# Side-chain swaps in a nanobody against MsrA

The target was bacterial peptide methionine sulfoxide reductase MsrA.

Target sequence: MAIKQAVLAGGCFWGMEELFRKEPGVLDTEVGYTGGRNENPTYENHPGHAEALRISYDDTVTSYGRLLDFFFRIHDPTTINRQGNDVGSSYRSAIFYADDEQKQVADRLIEVTNAAKLYKKPVVTTLEPLRDFYPAEDYHQDYLQKHPGGYTCHYVRRAEPLLPGS

Starting nanobody, numbered sequentially along the chain: ELQLVESGGGLVQAGGSLTVSCAASGFTISSYDMGWSRQAPGKERELVAGILRSGITLYADTVKGRFTISRDNAKNTLYLQMNSLKPEDTAMYYCARGFILGGTGTRYYYWGQGTQVTVSG

Modelled complex:
């Protein structure tokens, strides 16, 4: 078992976490803040940070590319600083890459998503270097398991992978 | 108030064994990914061992087979058993709540003041 991590932002982290926790090979999820300026950010005070999901996964079962494929199928990556009704830079579409390999895979998935024409507008997802990741408050963790009828704007928009076979 | 207090460090001969421990207060250790990191003089802090909320463990290649991370949830305490110690294991050892892999290194959300482990030849 080779444990790897991915850090992705696709809008409100409640819905992101709920969908990703169900994916094969995902071992753990944690919601938090990253990409901004202040240390020790909170829900009420995280300037420049995105709401993001840290995914720990088994590299023998899934891959970074398969997780990014799913990422692009569960949120709208064509709106700047917004996801549905959630407006602000906190809700931007972003991939926080940890190394050059992750950056290269992310570039490829953006190209494939654009080429598939799943969306009417181009992908505007930012590629940002991963620096720190700050866990969100405990009440945000596993939110939709604690509150099954809670808010989400995330759903699987397309069942088939964008990259066949990966 | 959140606190992580490391203890059990000291001077040990090469080939020897040592257990360091981390008493946590203000939170439940089984609800977070926990880790042991170390920092030698002039080097960056590196993750040596981690344990996920699920109980799955991971280790740096330099310590695999020699070090064992564990936790006692009833005592809210994290442990690192270090066997077959080498002089290059000499470092300040830090307990951390949360960690992230990648980039230019590993970052931690919270850490204690550390406990010194010194391995002499």
């Amino acid at each position: 078992m080779a444990i790897k991590q991915a850090v992705l932002a696709g809008g409100c982290f409640w819905g992101m976490e709920e969908l990703f926790r169900k994916e094969p090979g995902v071992l753990d999820t944690e919601v938090g803040y990253t990409g901004g300026r202040n240390e020790n950010p909170t829900y009420e005070n995280h300037p420049g940070h995105a709401e993001a999901l840290r995914i720990s996964y088994d590299d023998t079962v899934t891959s970074y590319g398969r997780l990014l494929d799913f990422f692009f199928r569960i949120h709208d990556p064509t709106t700047i600083n917004r996801q549905g009704n959630d407006v602000g830079s906190s809700y931007r579409s972003a991939i926080f890459y940890a190394d050059d390999e992750q950056k290269q895979v992310a570039d490829r998935l953006i190209e494939v998503t654009n080429a598939a024409k799943l969306y009417k507008k181009p992908v505007v997802t930012t590629l940002e270097p991963l620096r720190d990741f700050y866990p969100a408050e405990d009440y945000h963790q596993d939110y939709l398991q604690k509150h099954p009828g809670g808010y989400t704007c995330h759903y699987v928009r397309r069942a088939e992978p964008l990259l066949p076979g990966s | 108030e959140l606190q992580l207090v490391e203890s059990g460090g000291g001077l040990v001969q090469a080939g020897g064994s040592l257990t360091v421990s981390c008493a946590a207060s203000g939170f439940t250790i089984s609800s977070y990914d926990m880790g042991w990191s170390r920092q030698a003089p002039g080097k960056e802090r590196e993750l040596v061992a981690g344990i996920l909320r699920s109980g799955i463990t991971l280790y740096a290649d330099t310590v695999k087979g020699r070090f064992t991370i564990s936790r006692d949830n009833a005592k809210n305490t994290l442990y690192l058993q270090m066997n077959s110690l080498k002089p290059e294991d000499t470092a300040m050892y830090y307990c951390a709540r949360g960690f992230i892999l990648g980039g230019t290194g590993t970052r931690y959300y919270y850490w204690g003041q550390g406990t010194q482990v010194t391995v002499s030849g």

All structures and binding effects described here were predicted by computation, and none was measured experimentally.

## R53P

The swap R53P, in the binder's CDR2, lowered predicted affinity, and the starting design remained the reference. R53 had formed a salt bridge with target D142 and a hydrogen bond to the backbone of target T29. Proline can supply neither, which may explain why the design could not be placed reliably on MsrA.

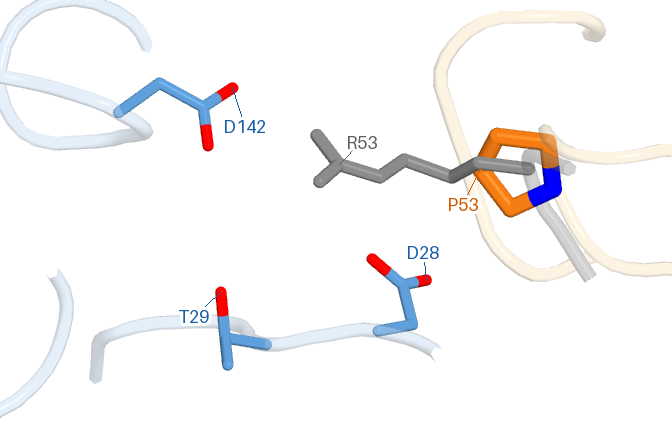
R53P laid onto the earlier pose, with the old side chain in gray, the new one in orange, and target D28, T29 and D142 in blue. Only one of the repeated predictions is pictured each time, with dashes for its possible hydrogen bonds; a bond that most other predictions lack is treated as absent in the text.

## G102L

In CDR3, G102L was predicted to be advantageous, and this design became the reference. The glycine had made no lasting target contact, whereas leucine rested against target A98, probably adding nonpolar surface to the interface. Binder Y109 also gained contact with target D132.

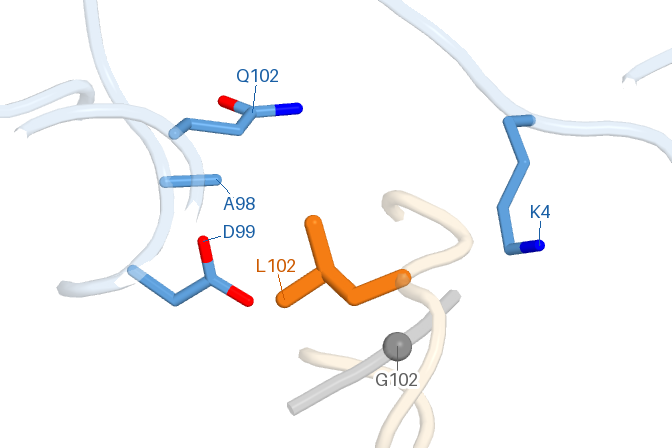
G102L near target K4, A98, D99 and Q102, with the old binder laid onto the new pose.

## Y110M

Predicted binding was essentially unchanged by Y110M in CDR3, and the swap was not kept. Neither tyrosine nor methionine engaged the target consistently. New packing elsewhere, of binder R53 against target D28 and binder I100 against target R54, brought no evident benefit.

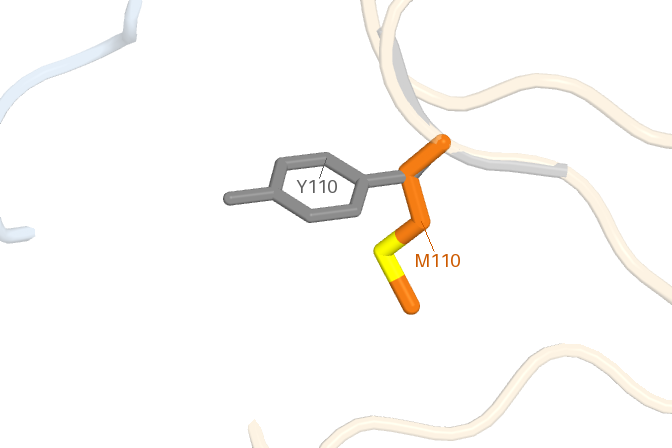
Y110M, with the old binder laid onto the new pose and no target residue close enough to draw.

## R53Y

The predicted effect of R53Y in CDR2 was strongly negative, so arginine stayed. In the reference, R53 lay against target Q141; with tyrosine, no dependable binding mode emerged. Together with the proline result, this suggested a need for arginine's charge or flexible reach.

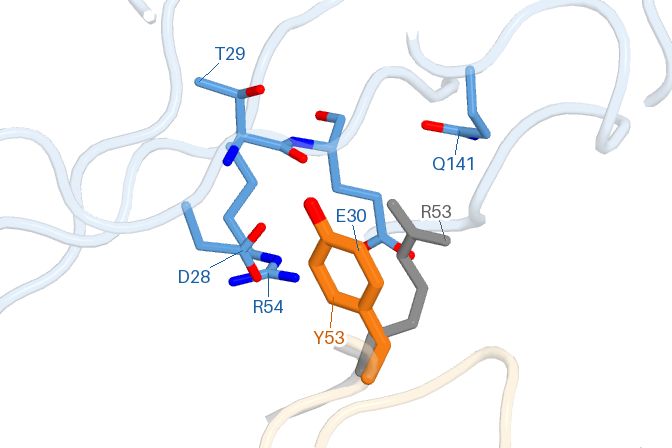
R53Y laid onto the earlier pose, beside target D28, T29, E30, R54 and Q141.

## I100V

Shortening a CDR3 side chain with I100V sharply reduced predicted binding, and the reference stood. I100 had nestled against target Q5 and L130, while the valine design had no well-defined position on the target. Valine is only one carbon smaller, so the fit probably depended closely on side-chain length.

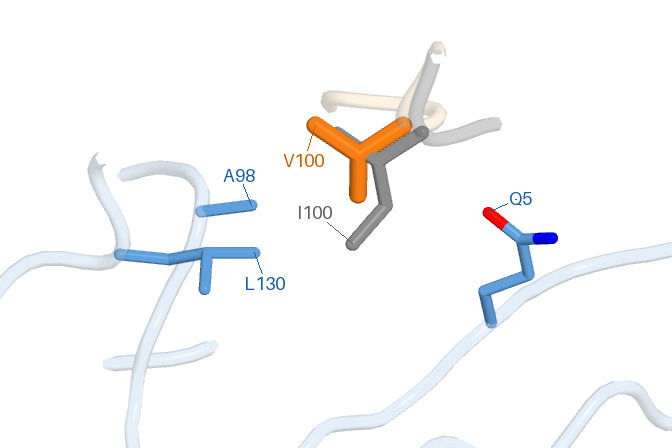
I100V laid onto the earlier pose, near target Q5, A98 and L130.

## L101Y

L101Y, at the next CDR3 position, was predicted to be highly damaging and was dropped. Leucine had made a hydrophobic contact with I3 on a target strand. With tyrosine the binder's placement became uncertain, perhaps because the larger, stiffer ring could not lie against that strand.

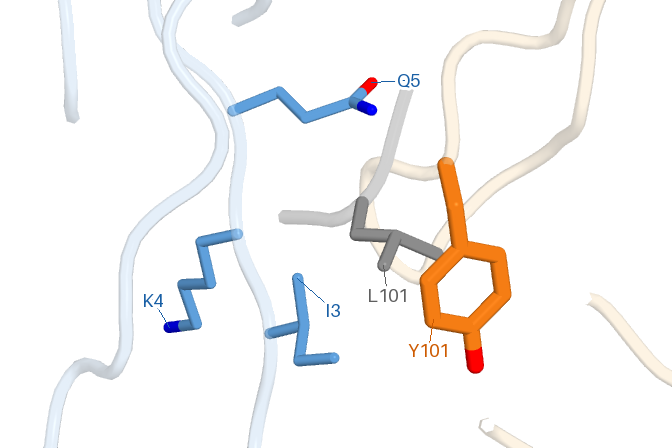
L101Y beside target I3, K4 and Q5.

## T104S

Predicted affinity was much higher with T104S in CDR3, which joined G102L in the reference. Threonine had only grazed target D99, but serine settled against it and formed a hydrogen bond. Both residues carry a hydroxyl, so losing the methyl group plausibly let that hydroxyl approach the aspartate.

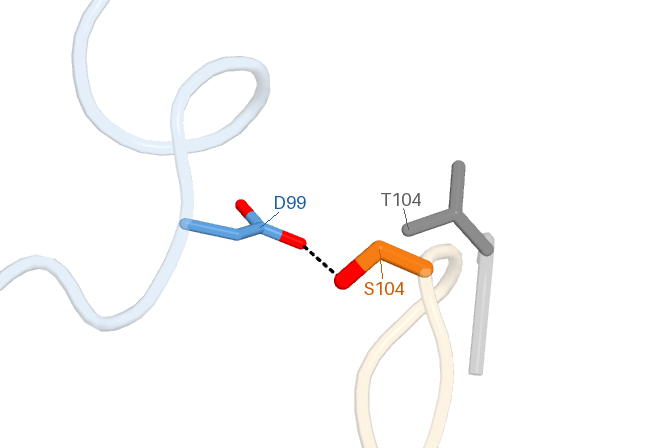
T104S next to target D99.

## L102A

The CDR3 swap L102A reduced predicted binding, and leucine was retained. It had pressed against target A98 and D99, whereas alanine merely brushed these residues and target K4 and Q102. New hydrogen bonds, from the binder's S104 backbone to target D99 and from binder Y109 to the target's R131 backbone, did not compensate. Like glycine, alanine seemed too small for the site.

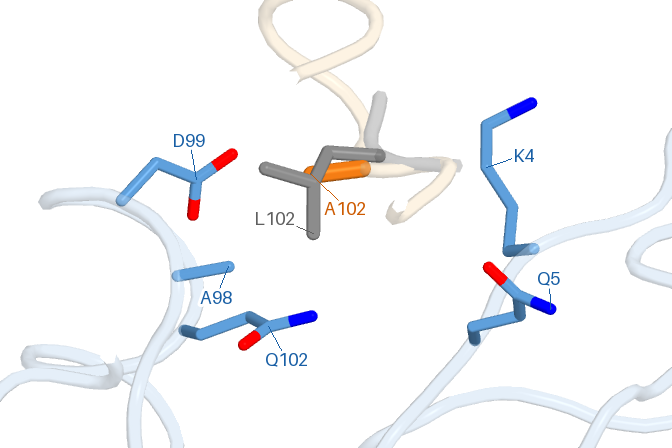
L102A among target K4, Q5, A98, D99 and Q102.

## I100Y

With I100Y in CDR3, predicted affinity was far lower, and the design was set aside. Tyrosine preserved isoleucine's contacts with target Q5 and L130, added A6, V7 and A98, and hydrogen-bonded to the target backbone from Q5 to V7. However, packing was lost between binder L52 and target D28, and between binder S104 and target D99. The bulky ring may have made its contacts at the expense of the wider fit.

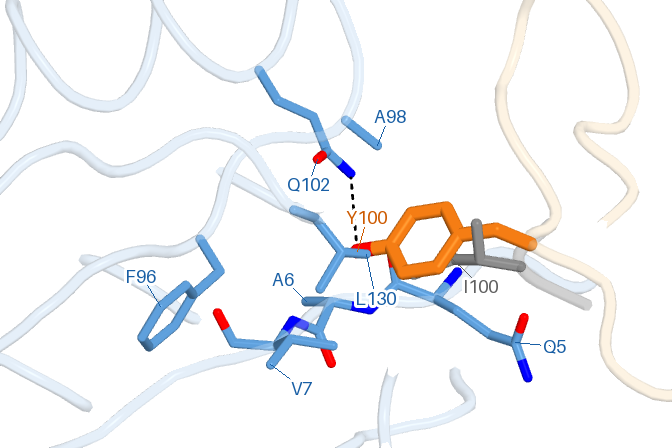
I100Y with target Q5, A6, V7, A98 and L130 among its neighbors.

## S104N

S104N in CDR3 had a negative predicted effect, leaving the reference as it was. Serine's hydrogen bond and close contact with target D99 gave way to a glancing touch, and binder L52 lost its packing against target D28. As with threonine, a larger polar residue apparently fitted less well.

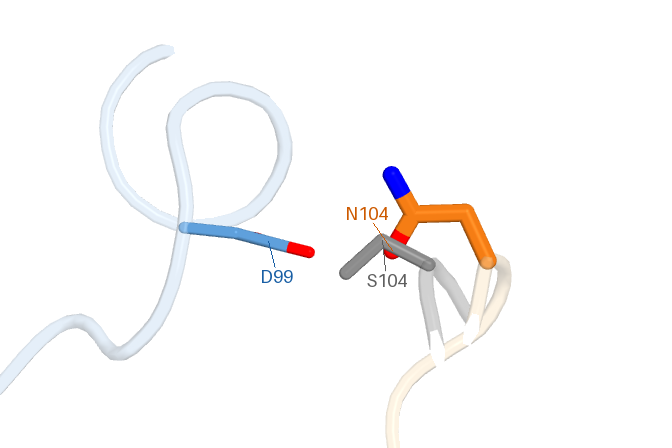
S104N beside target D99.

## D33T

In CDR1, D33T was predicted to be damaging and was not adopted. Aspartate had formed a salt bridge with target R54, despite lying near the like-charged target E30. Threonine offered only a hydrogen bond to that arginine, suggesting that the charge pair outweighed the repulsion.

Other contacts also shifted. Binder R53 left target Q141, gained a salt bridge to target E17 and a backbone hydrogen bond to target D28, and approached the positive target R21. Binder L101 and Y109 lost packing against target K4 and R131, respectively.

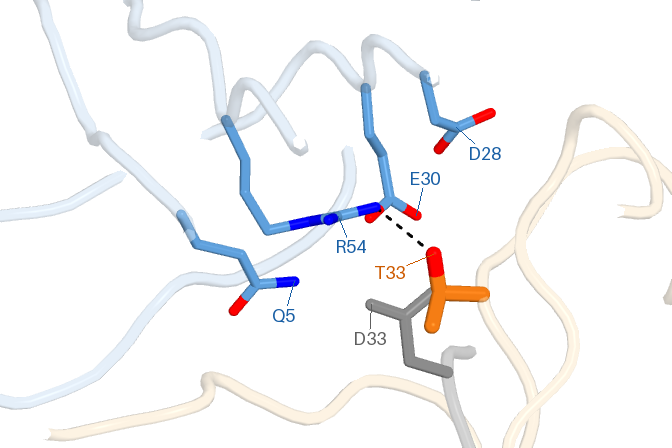
D33T near target Q5, D28, E30 and R54.

## R107T

Predicted binding was greatly reduced by R107T in CDR3, so the reference kept arginine. R107 had hydrogen-bonded to the backbone of target L130, and the threonine design found no reliable binding arrangement. The short side chain probably could not reach that target loop.

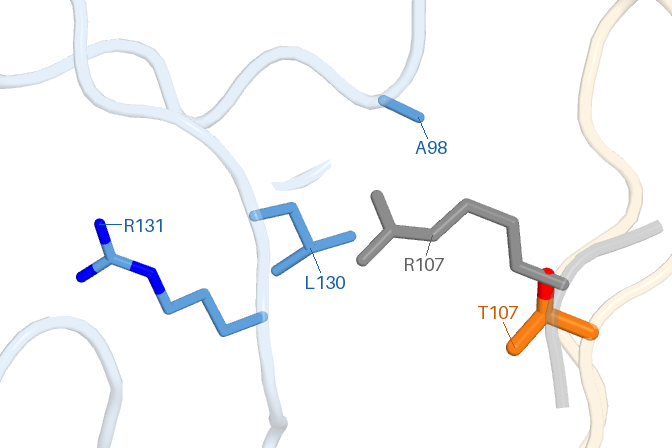
R107T with target A98, L130 and R131.

## S31R

S31R in CDR1 was predicted to be tolerated, with no clear gain, and was not carried forward. Serine and arginine both only skimmed target E30, P135 and D138. The added positive charge formed no salt bridge, consistent with a position at the rim of the interface.

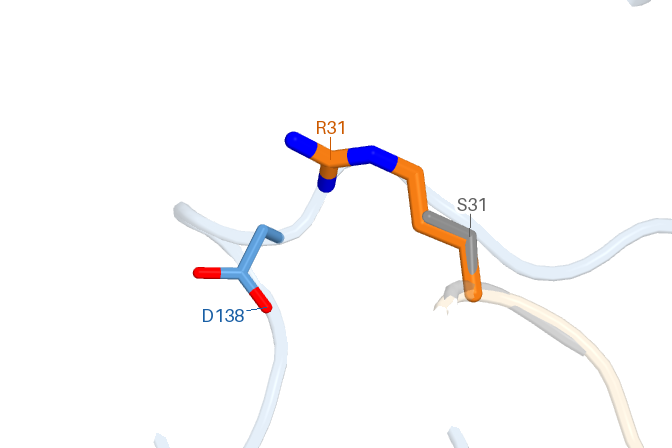
S31R near target D138.

## Y109F

Removing a CDR3 hydroxyl with Y109F improved predicted binding, making this design the reference. Tyrosine had lain along target R131, D132 and F133, while phenylalanine covered L130, R131 and D132 of the same loop. The hydroxyl had no target hydrogen bond in the preceding reference, and a less polar ring may have suited target L130 better. The gain came despite lost packing of binder L52 against target D28 and binder S104 against target D99.

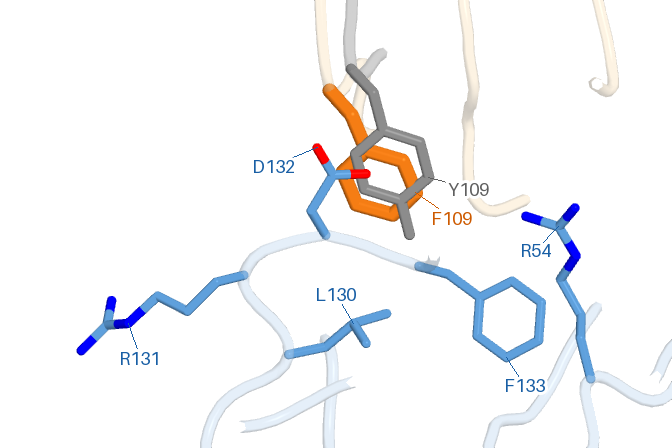
Y109F beside target R54, L130, R131, D132 and F133.

## R107F

R107F in CDR3 had a strongly negative predicted effect and was discarded. Arginine had contacted target A98 and hydrogen-bonded to the target backbone at A98 and L130. Phenylalanine lay against target A98, L130 and R131 but could not donate those bonds. Among other shifts, binder L102 and F109 gained packing, while binder S54 lost its hydrogen bond to target D28. Alongside R107T, this pointed to a need for a long hydrogen-bond donor.

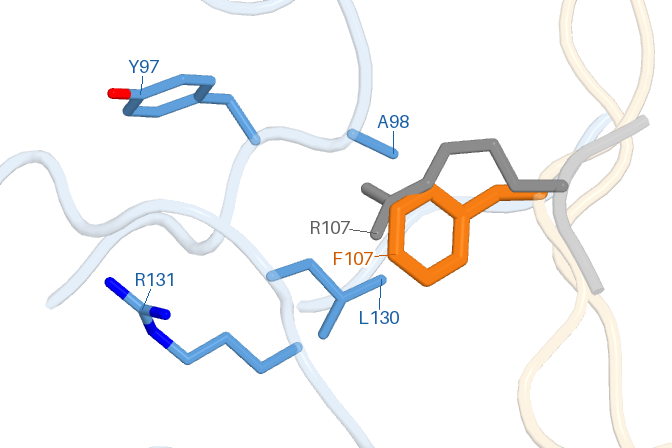
R107F near target Y97, A98, L130 and R131.

## Y32D

The CDR1 swap Y32D gave higher predicted affinity and entered the reference. Aspartate kept tyrosine's contact with target P135 and added a salt bridge to target R54, while binder I100 traded contact with target A98 for target R54. As at binder position 33, attraction to the arginine appeared to outweigh the nearby negative charge of target E30.

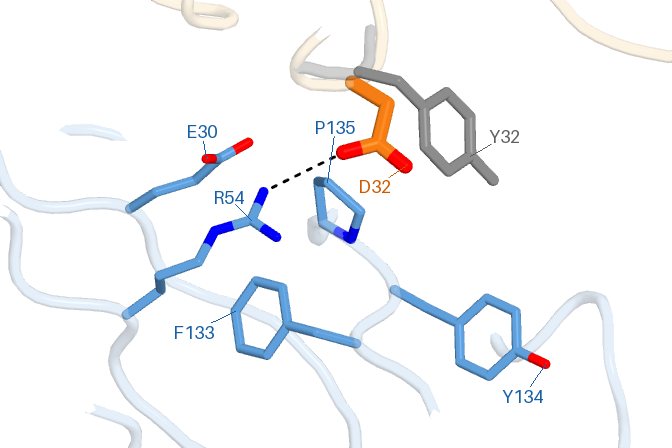
Y32D among target E30, R54, F133, Y134 and P135.

## I100T

I100T in CDR3 was predicted to be severely damaging, and isoleucine remained. It had fitted against target Q5, R54 and L130, whereas the threonine design could not be positioned with confidence. A shorter, more polar side chain presumably filled this space poorly.

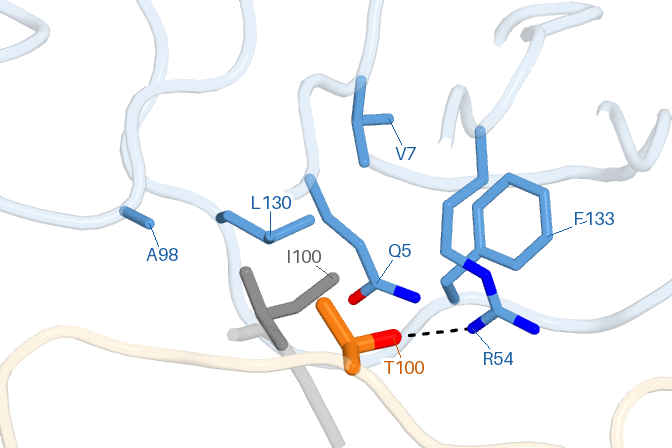
I100T with target Q5, V7, R54, A98, L130 and F133.

## The final design: Y32D, G102L, T104S and Y109F

The best design combined these four swaps. Its interface was modelled with confidence, and its predicted binding was greatly improved over the start.

Final sequence: ELQLVESGGGLVQAGGSLTVSCAASGFTISSDDMGWSRQAPGKERELVAGILRSGITLYADTVKGRFTISRDNAKNTLYLQMNSLKPEDTAMYYCARGFILLGSGTRYFYWGQGTQVTVSG

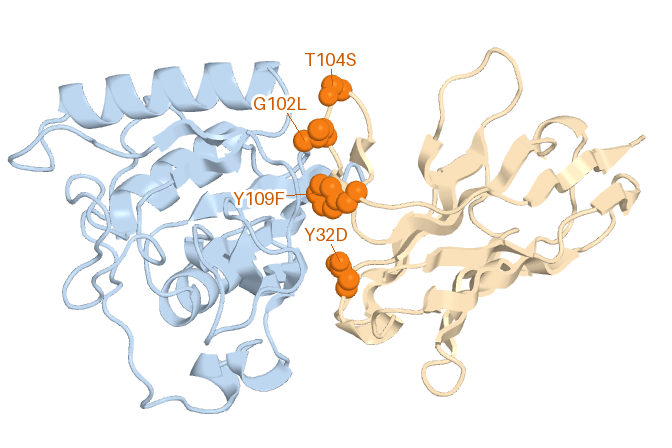
The whole final complex, with the target in pale blue, the binder in pale orange, and the side chains changed by Y32D, G102L, T104S and Y109F as orange spheres.

## What the predictions favored against MsrA

CDR3 carried much of the interface. The predictions favored isoleucine at binder position 100, against target Q5, R54 and L130; leucine at 101, along target I3 to Q5 with backbone pairing to Q5; and leucine at 102, over target A98 and D99. They also preferred a small hydroxyl at 104 for target D99, arginine at 107 for the target's L130 backbone, and phenylalanine at 109 along the loop from target L130 to D132.

In CDR1, aspartates at 32 and 33 were favored as partners for target R54. In CDR2, arginine was preferred at 53, near target E30 and Q141, while binder L52, S54 and I56, which were never varied, met target D28.

The predictions argued against shrinking or enlarging binder I100, placing tyrosine at 101 or a small residue at 102, enlarging S104, neutralizing D33, and replacing either R53 or R107. The swaps tried at the peripheral positions 31 and 110 made little difference.